Mutations in a nanobody against a Nocardia IPT/TIG domain-containing protein

The target was an IPT/TIG domain-containing protein from Nocardia: MESAGPQSESGHLPVQRKNLHRTRRHRPTITSISPTSGPTTGGNSVTISGAGFTGPLTVRFGSTATTFTIDSATQITAVAPGGSGAMQVTVTGSGGTSNGLTYTYV

The starting binder was a nanobody, numbered here sequentially along its chain: QVQLQESGGGLVQAGGSLRLSCAGSGRTSSIKLTAWFRQAPGKEREFVSSINFRNSYTVYRDSVKGRFTIARDNAANAVYLQMNSLKPEDTAVYYCAALDSVTKRLYWGQGTQVTVSS

Folding the sequences together gives this model.
Amino acid sequence: MESAGPQSESGHLPVQRKNLHRTRRHRPTITSISPTSGPTTGGNSVTISGAGFTGPLTVRFGSTATTFTIDSATQITAVAPGGSGAMQVTVTGSGGTSNGLTYTYV
Amino acid sequence: QVQLQESGGGLVQAGGSLRLSCAGSGRTSSIKLTAWFRQAPGKEREFVSSINFRNSYTVYRDSVKGRFTIARDNAANAVYLQMNSLKPEDTAVYYCAALDSVTKRLYWGQGTQVTVSS
């Protein structure tokens, strides 16, 4: 079926390839954290690098929310909470929750 | 060098309220974030709430949202935590922490005991 030209993505089916501007609510992404490990007591700073760090955000180590500053759209400084084991660090904004990076409690 | 002093802890019945204060002194010009943490016996220290001085953005641990309110005193170098509808599980030593935005170093107070009886 060769559907309506601007409604298709195949080859030149551009409707399904239309520029989808609905992505204005982008989820954050994280590309690195430093350090990647720290004490089980927490209370140390962790720098989170990435993109989309705008608006109201939440930072979690595993399921544990913590405090942070938004340094720029690409950098957050967070305070590691207490914890144990290996935990995924995530940033959640209006567009959703980022990928995770592993923080290891030692 | 930054010194932090907490006050306002005490014993309260479940359902009651307390207001904690965190007073900062010393070289506080680089401090742009103040937070409350708590530690119960035998548990790790956990985040409770924070306020960003630059934009007044606040963050709360999920279990305290709607019950606790953090605010900065505009005239004083102080932050307080209003704790309402207190539960026995809120029993802990509450610590104030300040983050130096330049060095990324945290400064901690000595803590204030909050005890919530059933």
């Amino acid at each position: 079926m060769e559907s309506a030209g601007p409604q298709s993505e195949s080859g030149h089916l551009p409707v399904q390839r239309k520029n989808l501007h609905r992505t204005r609510r982008h989820r954050p992404t994280i590309t690195s954290i430093s350090p990647t490990s720290g004490p089980t007591t927490g209370g140390n700073s962790v720098t989170i690098s990435g993109a989309g760090f705008t608006g109201p955000l939440t930072v979690r180590f595993g399921s544990t929310a913590t405090t942070f500053t938004i340094d720029s759209a690409t950098q957050i400084t967070a305070v590691a909470p207490g914890g144990s084991g290996a935990m995924q660090v995530t940033v959640t904004g209006s567009g959703g929750t980022s990928n995770g990076l592993t923080y290891t409690y030692v | 060098q930054v010194q932090l002093q907490e006050s306002g802890g005490g014993l309260v019945q479940a359902g009651g309220s307390l207001r904690l204060s965190c007073a900062g002194s010393g070289r506080t010009s680089s401090i742009k974030l103040t937070a409350w943490f708590r530690q119960a016996p035998g548990k790790e220290r956990e985040f409770v709430s924070s306020i960003n001085f630059r934009n007044s953005y606040t963050v709360y641990r999920d279990s305290v949202k709607g019950r606790f309110t953090i605010a900065r005193d505009n005239a004083a170098n102080a932050v307080y935590l209003q704790m309402n509808s207190l539960k026995p599980e809120d029993t802990a030593v509450y610590y104030c922490a300040a983050l130096d935005s330049v060095t990324k170093r945290l400064y901690w107070g000595q803590g204030t005991q909050v005890t919530v009886s059933s």

All structures and effects on binding were predicted by computer, not measured.

1. The first variant combined glycine in place of Ala35 in the binder's CDR1 with asparagine in place of Ser50 and histidine in place of Tyr57 in CDR2. The modelled interface deteriorated. Neither the starting design nor the variant could be placed reliably on the target, so contacts offered no explanation, and no single mutation could be blamed. The starting design remained the template, the best design so far and the basis for the next variant.

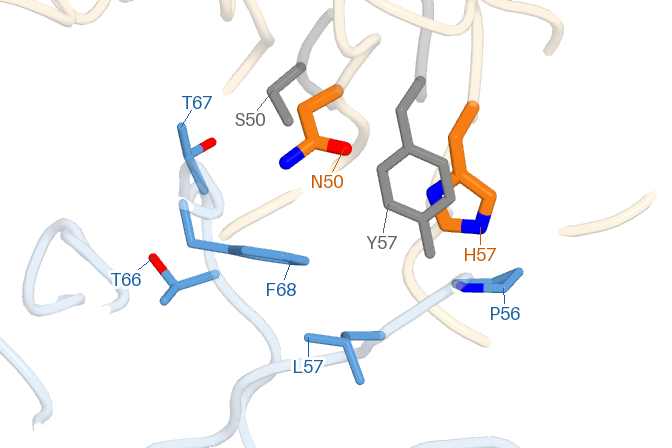
Histidine in place of Tyr57 and asparagine in place of Ser50, with old side chains gray, new ones orange, and target Pro56, Leu57, Thr66, Thr67 and Phe68 blue. Each close-up shows one of several predicted models, with close polar atoms joined by dashes; the description keeps to bonds found in a majority of the models.

2. With lysine in place of Leu33 in CDR1, the modelled interface deteriorated. The mutation exchanged a branched hydrocarbon for a long, positively charged side chain, which is costly to bury. This may have reflected a preference for a nonpolar residue, although the binder's position was uncertain both before and after. Leucine was retained.

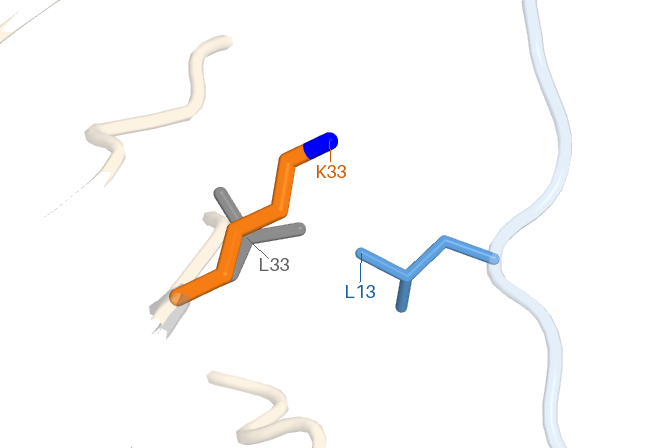
Lysine in place of Leu33 near target Leu13, with the old binder laid onto the new pose.

3. Tyrosine in place of Asn52 in CDR2 left the modelled interface about the same. A large aromatic ring offers more packing surface than a small amide, but the binder still found no well-defined position on the target. The mutation was not carried forward.

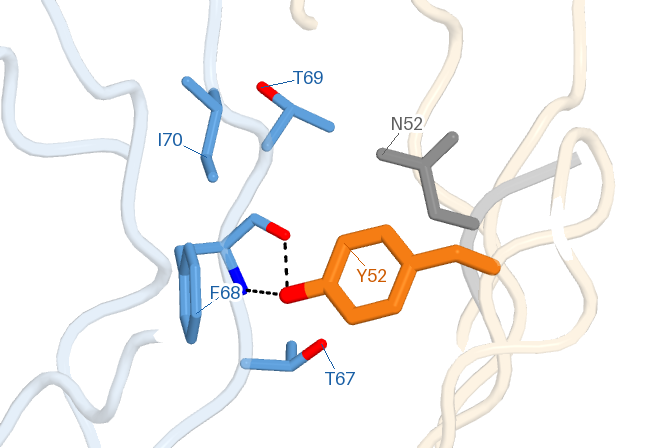
Tyrosine in place of Asn52, with target Thr67, Phe68, Thr69 and Ile70.

4. Arginine in place of Ser50 in CDR2 caused the modelled interface to deteriorate. Arginine is much longer than serine and carries a charge, so either bulk or charge might have been unwelcome. Without a dependable model of either complex, the two could not be distinguished. The template kept its serine.

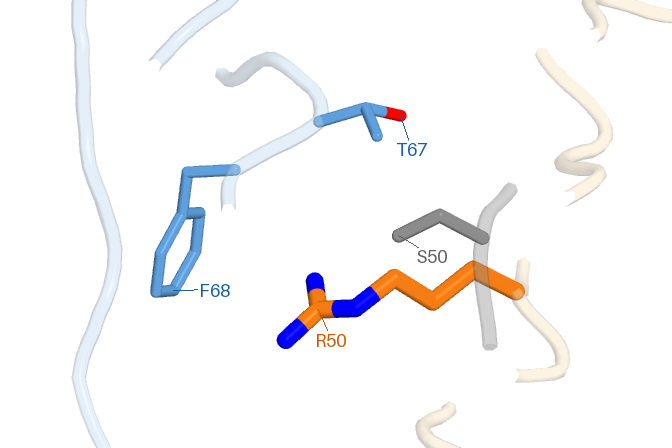
Arginine in place of Ser50, with target Thr67 and Phe68.

5. With tryptophan in place of Tyr57 in CDR2, the modelled interface was essentially unchanged. The larger ring made no consistent contact with the target, which suggested that extra aromatic surface had little to offer at this position. The starting design continued as the template.

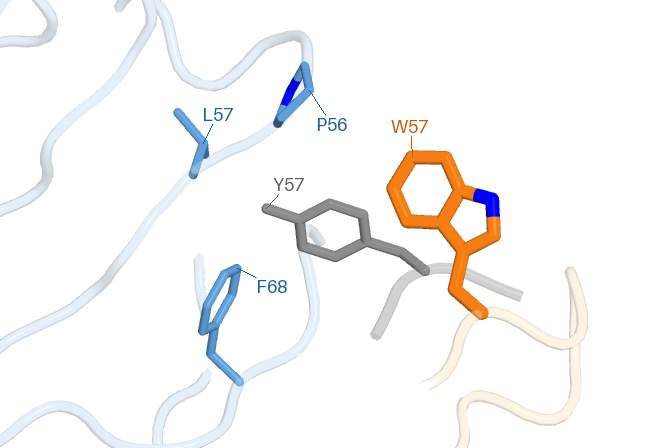
Tryptophan in place of Tyr57, with target Pro56, Leu57 and Phe68.

6. Valine in place of Leu106 in CDR3 improved the modelled interface greatly. Whereas the template had lacked a reliable placement, the variant settled with Val106 against Ser45, in a strand of the target. Valine is shorter than leucine and branches closer to the backbone. Its compact shape may have let CDR3 lie closer to the strand while keeping the contact nonpolar on the binder's side. This variant became the template.

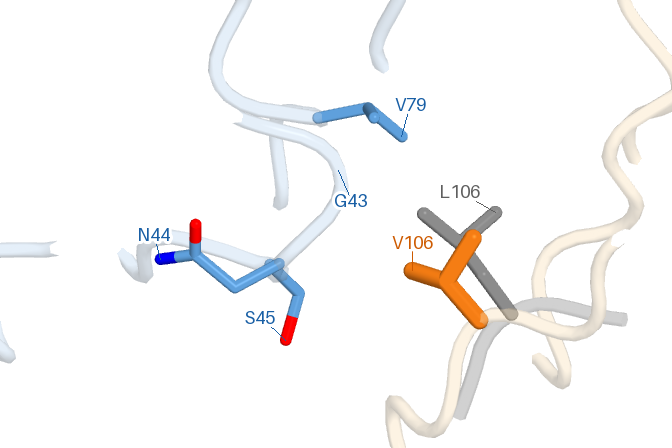
Valine in place of Leu106, with target Gly43, Asn44, Ser45 and Val79.

7. The next variant carried alanine in place of Lys32 in CDR1, methionine in place of Asn52 in CDR2 and asparagine in place of Ser101 in CDR3. The modelled interface improved. Binder Lys32 and Ser101 had made no persistent contacts, whereas Ala32 grazed target Thr69 and Asn101 formed hydrogen bonds with target Thr69, Asp71 and Thr77. At binder position 52, a glancing contact moved from target Thr69 to Phe68. An amide both donates and accepts hydrogen bonds, which suits a patch of hydroxyl and carboxylate groups, but the gain could not be assigned to any one mutation. All three entered the template.

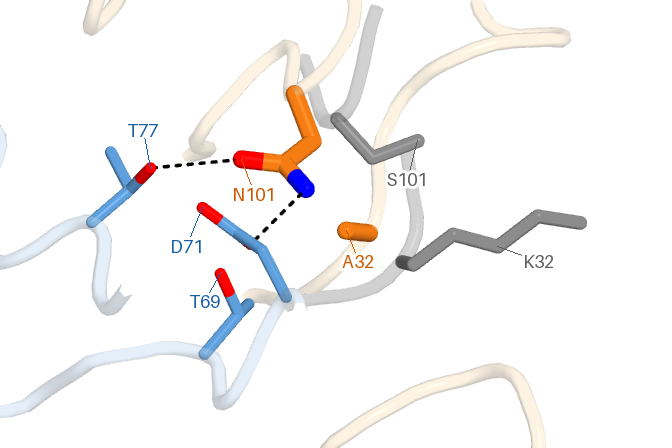
Asparagine in place of Ser101 and alanine in place of Lys32, with target Thr69, Asp71 and Thr77.

8. With threonine in place of Ala35 in CDR1, the modelled interface deteriorated sharply. Alanine had rested against target Thr67. Threonine kept that contact and added a hydrogen bond to the same residue, while binder Phe47 gained packing against target Ala65. These contacts did not account for the loss. One possibility was that a branched side chain crowded a space better suited to a methyl group, at a cost the hydrogen bond could not repay. Alanine stayed.

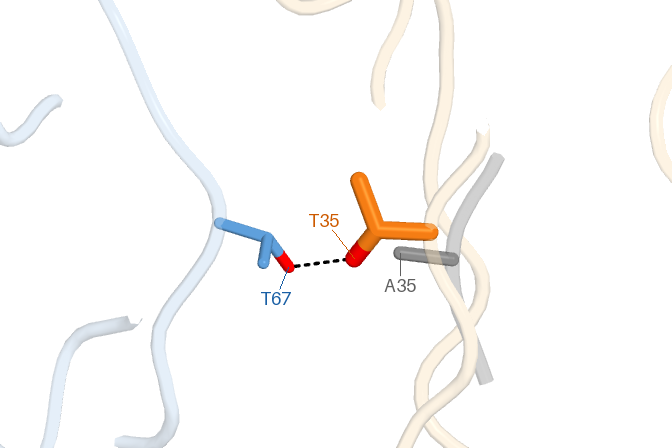
Threonine in place of Ala35, with target Thr67.

9. Serine in place of Asn55 in CDR2 improved the modelled interface. Neither residue engaged the target consistently, so direct contacts did not explain the gain. An effect on the shape or flexibility of the loop was conceivable, since the two small polar residues have different backbone preferences. Ser55 was carried forward.

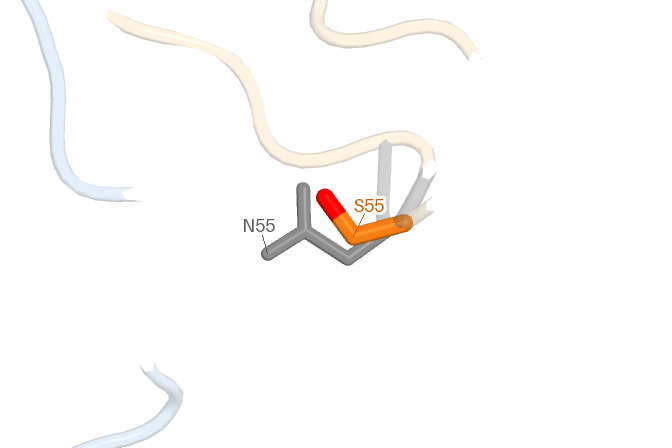
Serine in place of Asn55, with no target residue near enough to be drawn.

10. When aspartate was put in place of Tyr57 in CDR2, the modelled interface improved. Like the tyrosine before it, the aspartate had no lasting contact with the target, but binder Leu33 now packed against target Thr67. The benefit therefore appeared to be indirect: a small, readily hydrated side chain may have allowed the neighbouring loops to settle differently. Asp57 joined the template.

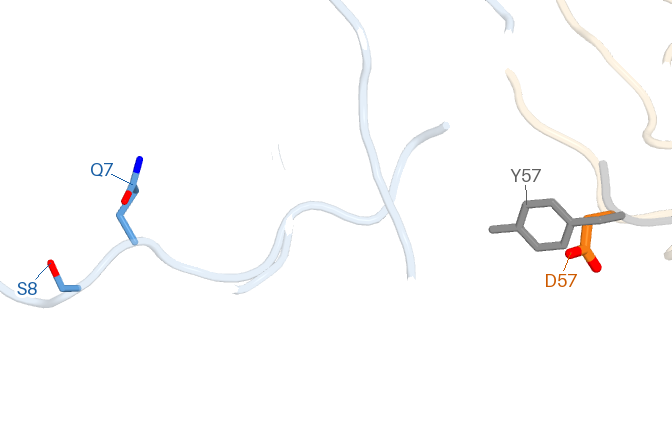
Aspartate in place of Tyr57, with target Gln7 and Ser8.

11. Asparagine in place of Leu99 in CDR3 made the modelled interface deteriorate severely. Leucine had packed against Thr77 in a target strand, and the variant no longer had a well-defined position on the target. The two side chains are broadly similar in shape, so polarity was the likelier cause. Leucine can cover the methyl group of a threonine, whereas a buried amide needs hydrogen-bonding partners to replace its water. The template kept Leu99.

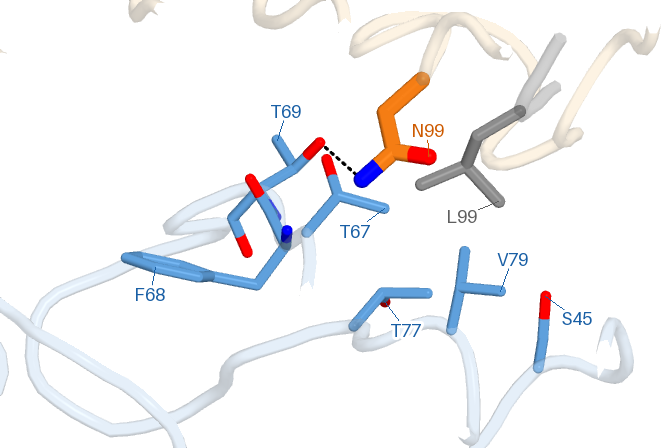
Asparagine in place of Leu99, with target Ser45, Thr67, Phe68, Thr69, Thr77 and Val79.

12. Valine in place of Ala32 and tyrosine in place of Leu33, both in CDR1, were combined with arginine in place of Lys104 in CDR3. The modelled interface deteriorated greatly. In the template, Ala32 had brushed target Thr69, and Leu33 had lain across target Thr67, Phe68 and Thr69. Binder Lys104 had formed a salt bridge with target Asp71, packed against and hydrogen-bonded to target Thr77, and bonded through its backbone to target Ser45. The variant could not be placed with confidence. Each mutation added bulk and might have disturbed a close fit, but their effects were inseparable. None was kept.

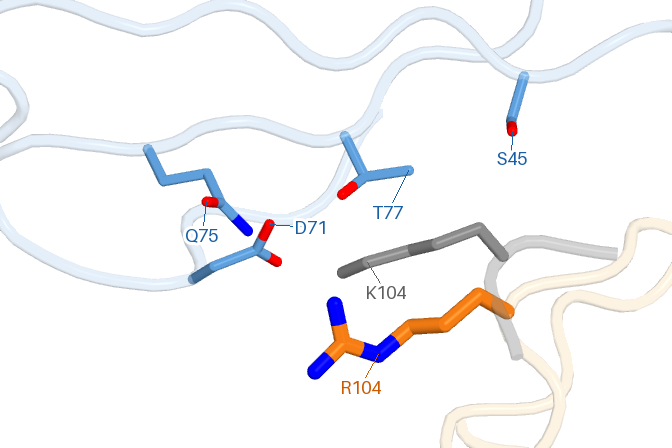
Arginine in place of Lys104, with target Ser45, Asp71, Gln75 and Thr77, and the variant laid onto the template's pose.

13. With arginine in place of Asn101 in CDR3, the modelled interface held roughly level. The asparagine's hydrogen bonds to target Thr69, Asp71 and Thr77 disappeared, and arginine established no steady contact of its own, not even with the acidic Asp71. Those bonds thus seemed to contribute little net benefit, perhaps because water could satisfy the same groups. This was a further reason not to credit Asn101 alone for the gain in variant 7. The template was unchanged.

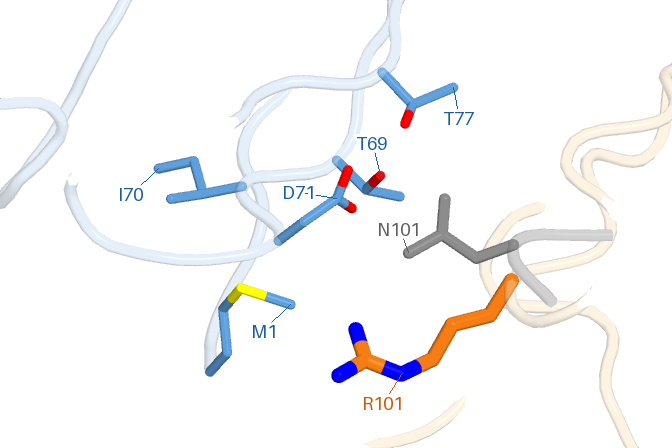
Arginine in place of Asn101, with target Met1, Thr69, Ile70, Asp71 and Thr77.

14. Threonine in place of Val106 in CDR3 caused the modelled interface to deteriorate steeply. In the template, valine packed against both Ser45 and Val79 of the target. Threonine kept the Ser45 contact and hydrogen-bonded to the backbone of target Gly43, but lost Val79. Because threonine has nearly the shape of valine, with a hydroxyl replacing a methyl group, nonpolar packing appeared to matter more than the new bond. Together with the earlier result for leucine, this suggested a need for both compactness and hydrophobicity. Valine was retained.

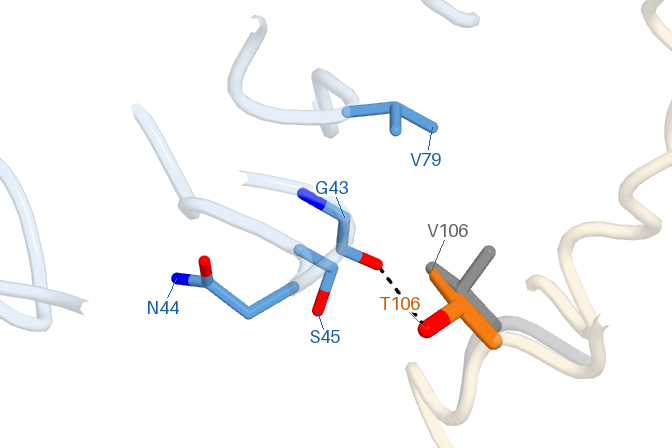
Threonine in place of Val106, with target Gly43, Asn44, Ser45 and Val79.

15. Threonine in place of Ser50 in CDR2 made no appreciable difference to the modelled interface. Both residues hydrogen-bonded to target Thr67, which gained packing from binder Ala35 and lost it from binder Leu33. The extra methyl group was apparently accommodated by a small rearrangement. Set beside the result for arginine, this pointed to a site suited to small hydroxyl-bearing residues. The template kept Ser50.

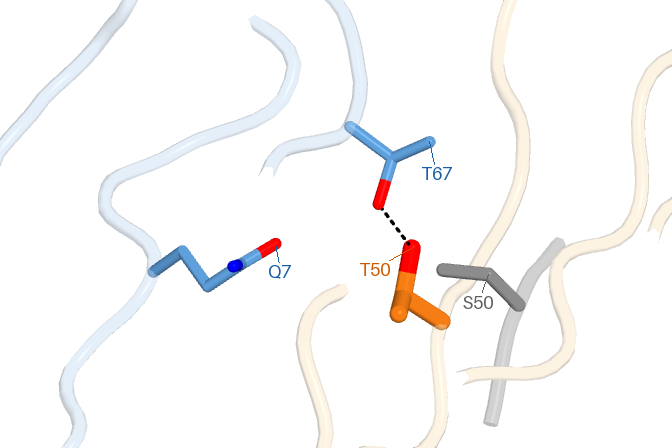
Threonine in place of Ser50, with target Gln7 and Thr67.

16. With methionine in place of Leu33 in CDR1, the modelled interface deteriorated. Methionine still lay against target Thr67 and Phe68 but lacked leucine's contact with Thr69. Hydrophobicity alone therefore seemed insufficient, and the forked end of leucine probably covered this stretch better than a flexible, unbranched chain. The mutation was not adopted.

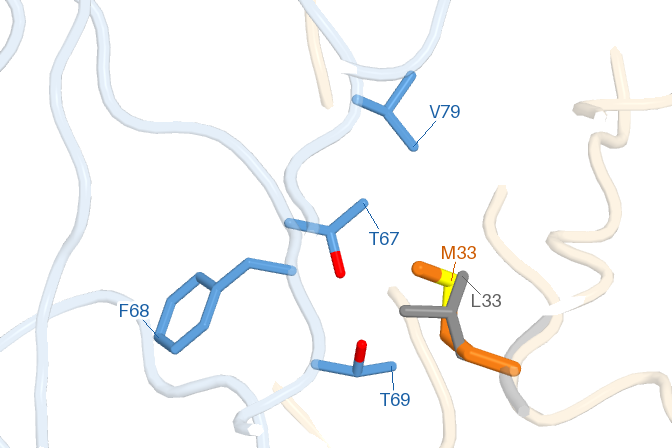
Methionine in place of Leu33, with target Thr67, Phe68, Thr69 and Val79, and the old binder laid onto the new pose.

The best design overall was variant 10: QVQLQESGGGLVQAGGSLRLSCAGSGRTSSIALTAWFRQAPGKEREFVSSIMFRSSDTVYRDSVKGRFTIARDNAANAVYLQMNSLKPEDTAVYYCAALDNVTKRVYWGQGTQVTVSS

It differed from the start at Ala32, Met52, Ser55, Asp57, Asn101 and Val106. Its modelled interface was greatly improved and was predicted with confidence.

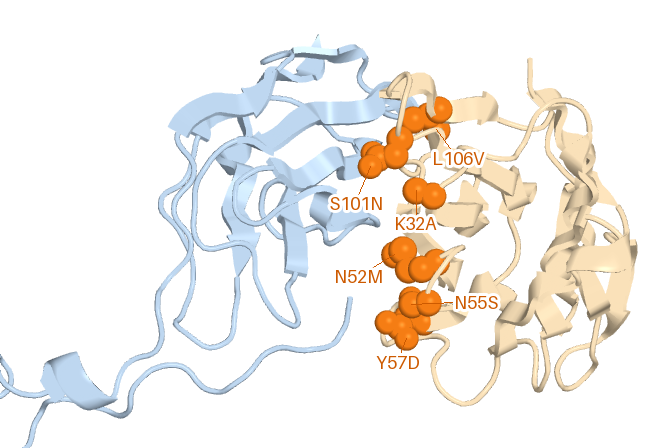
The whole final complex, with the target pale blue, the binder pale orange and the side chains that differ from the start as orange spheres.

The predictions favored a binder that covered the target's threonine-rich surface with closely fitting nonpolar side chains: Leu33 across target Thr67 to Thr69, Leu99 on target Thr77, and the compact Val106 on target Ser45 and Val79. Serine or threonine at binder position 50 supplied a hydrogen bond to target Thr67. Binder Lys104 paired with target Asp71, although it was never mutated alone, while the hydrogen bonds of Asn101 appeared dispensable. Away from direct contact, serine at binder position 55 and aspartate at 57 were preferred.

The binder's framework, which was not varied, also carried part of the modelled interface. Phe37 lay against target Thr67 and Val79, Phe47 against target Thr66 and Thr67, and Glu44 against target Gly82 and Gly83. Binder Arg45 hydrogen-bonded to the target backbone at Gly42 and Gly82, and Trp108 did so at Gly43.

The predictions disfavored polar replacements at binder positions 99 and 106, the longer leucine at 106, lysine or methionine at 33, threonine at 35 and arginine at 50. On this surface, they generally favored nonpolar side chains of fitting size and shape over additional hydrogen bonds.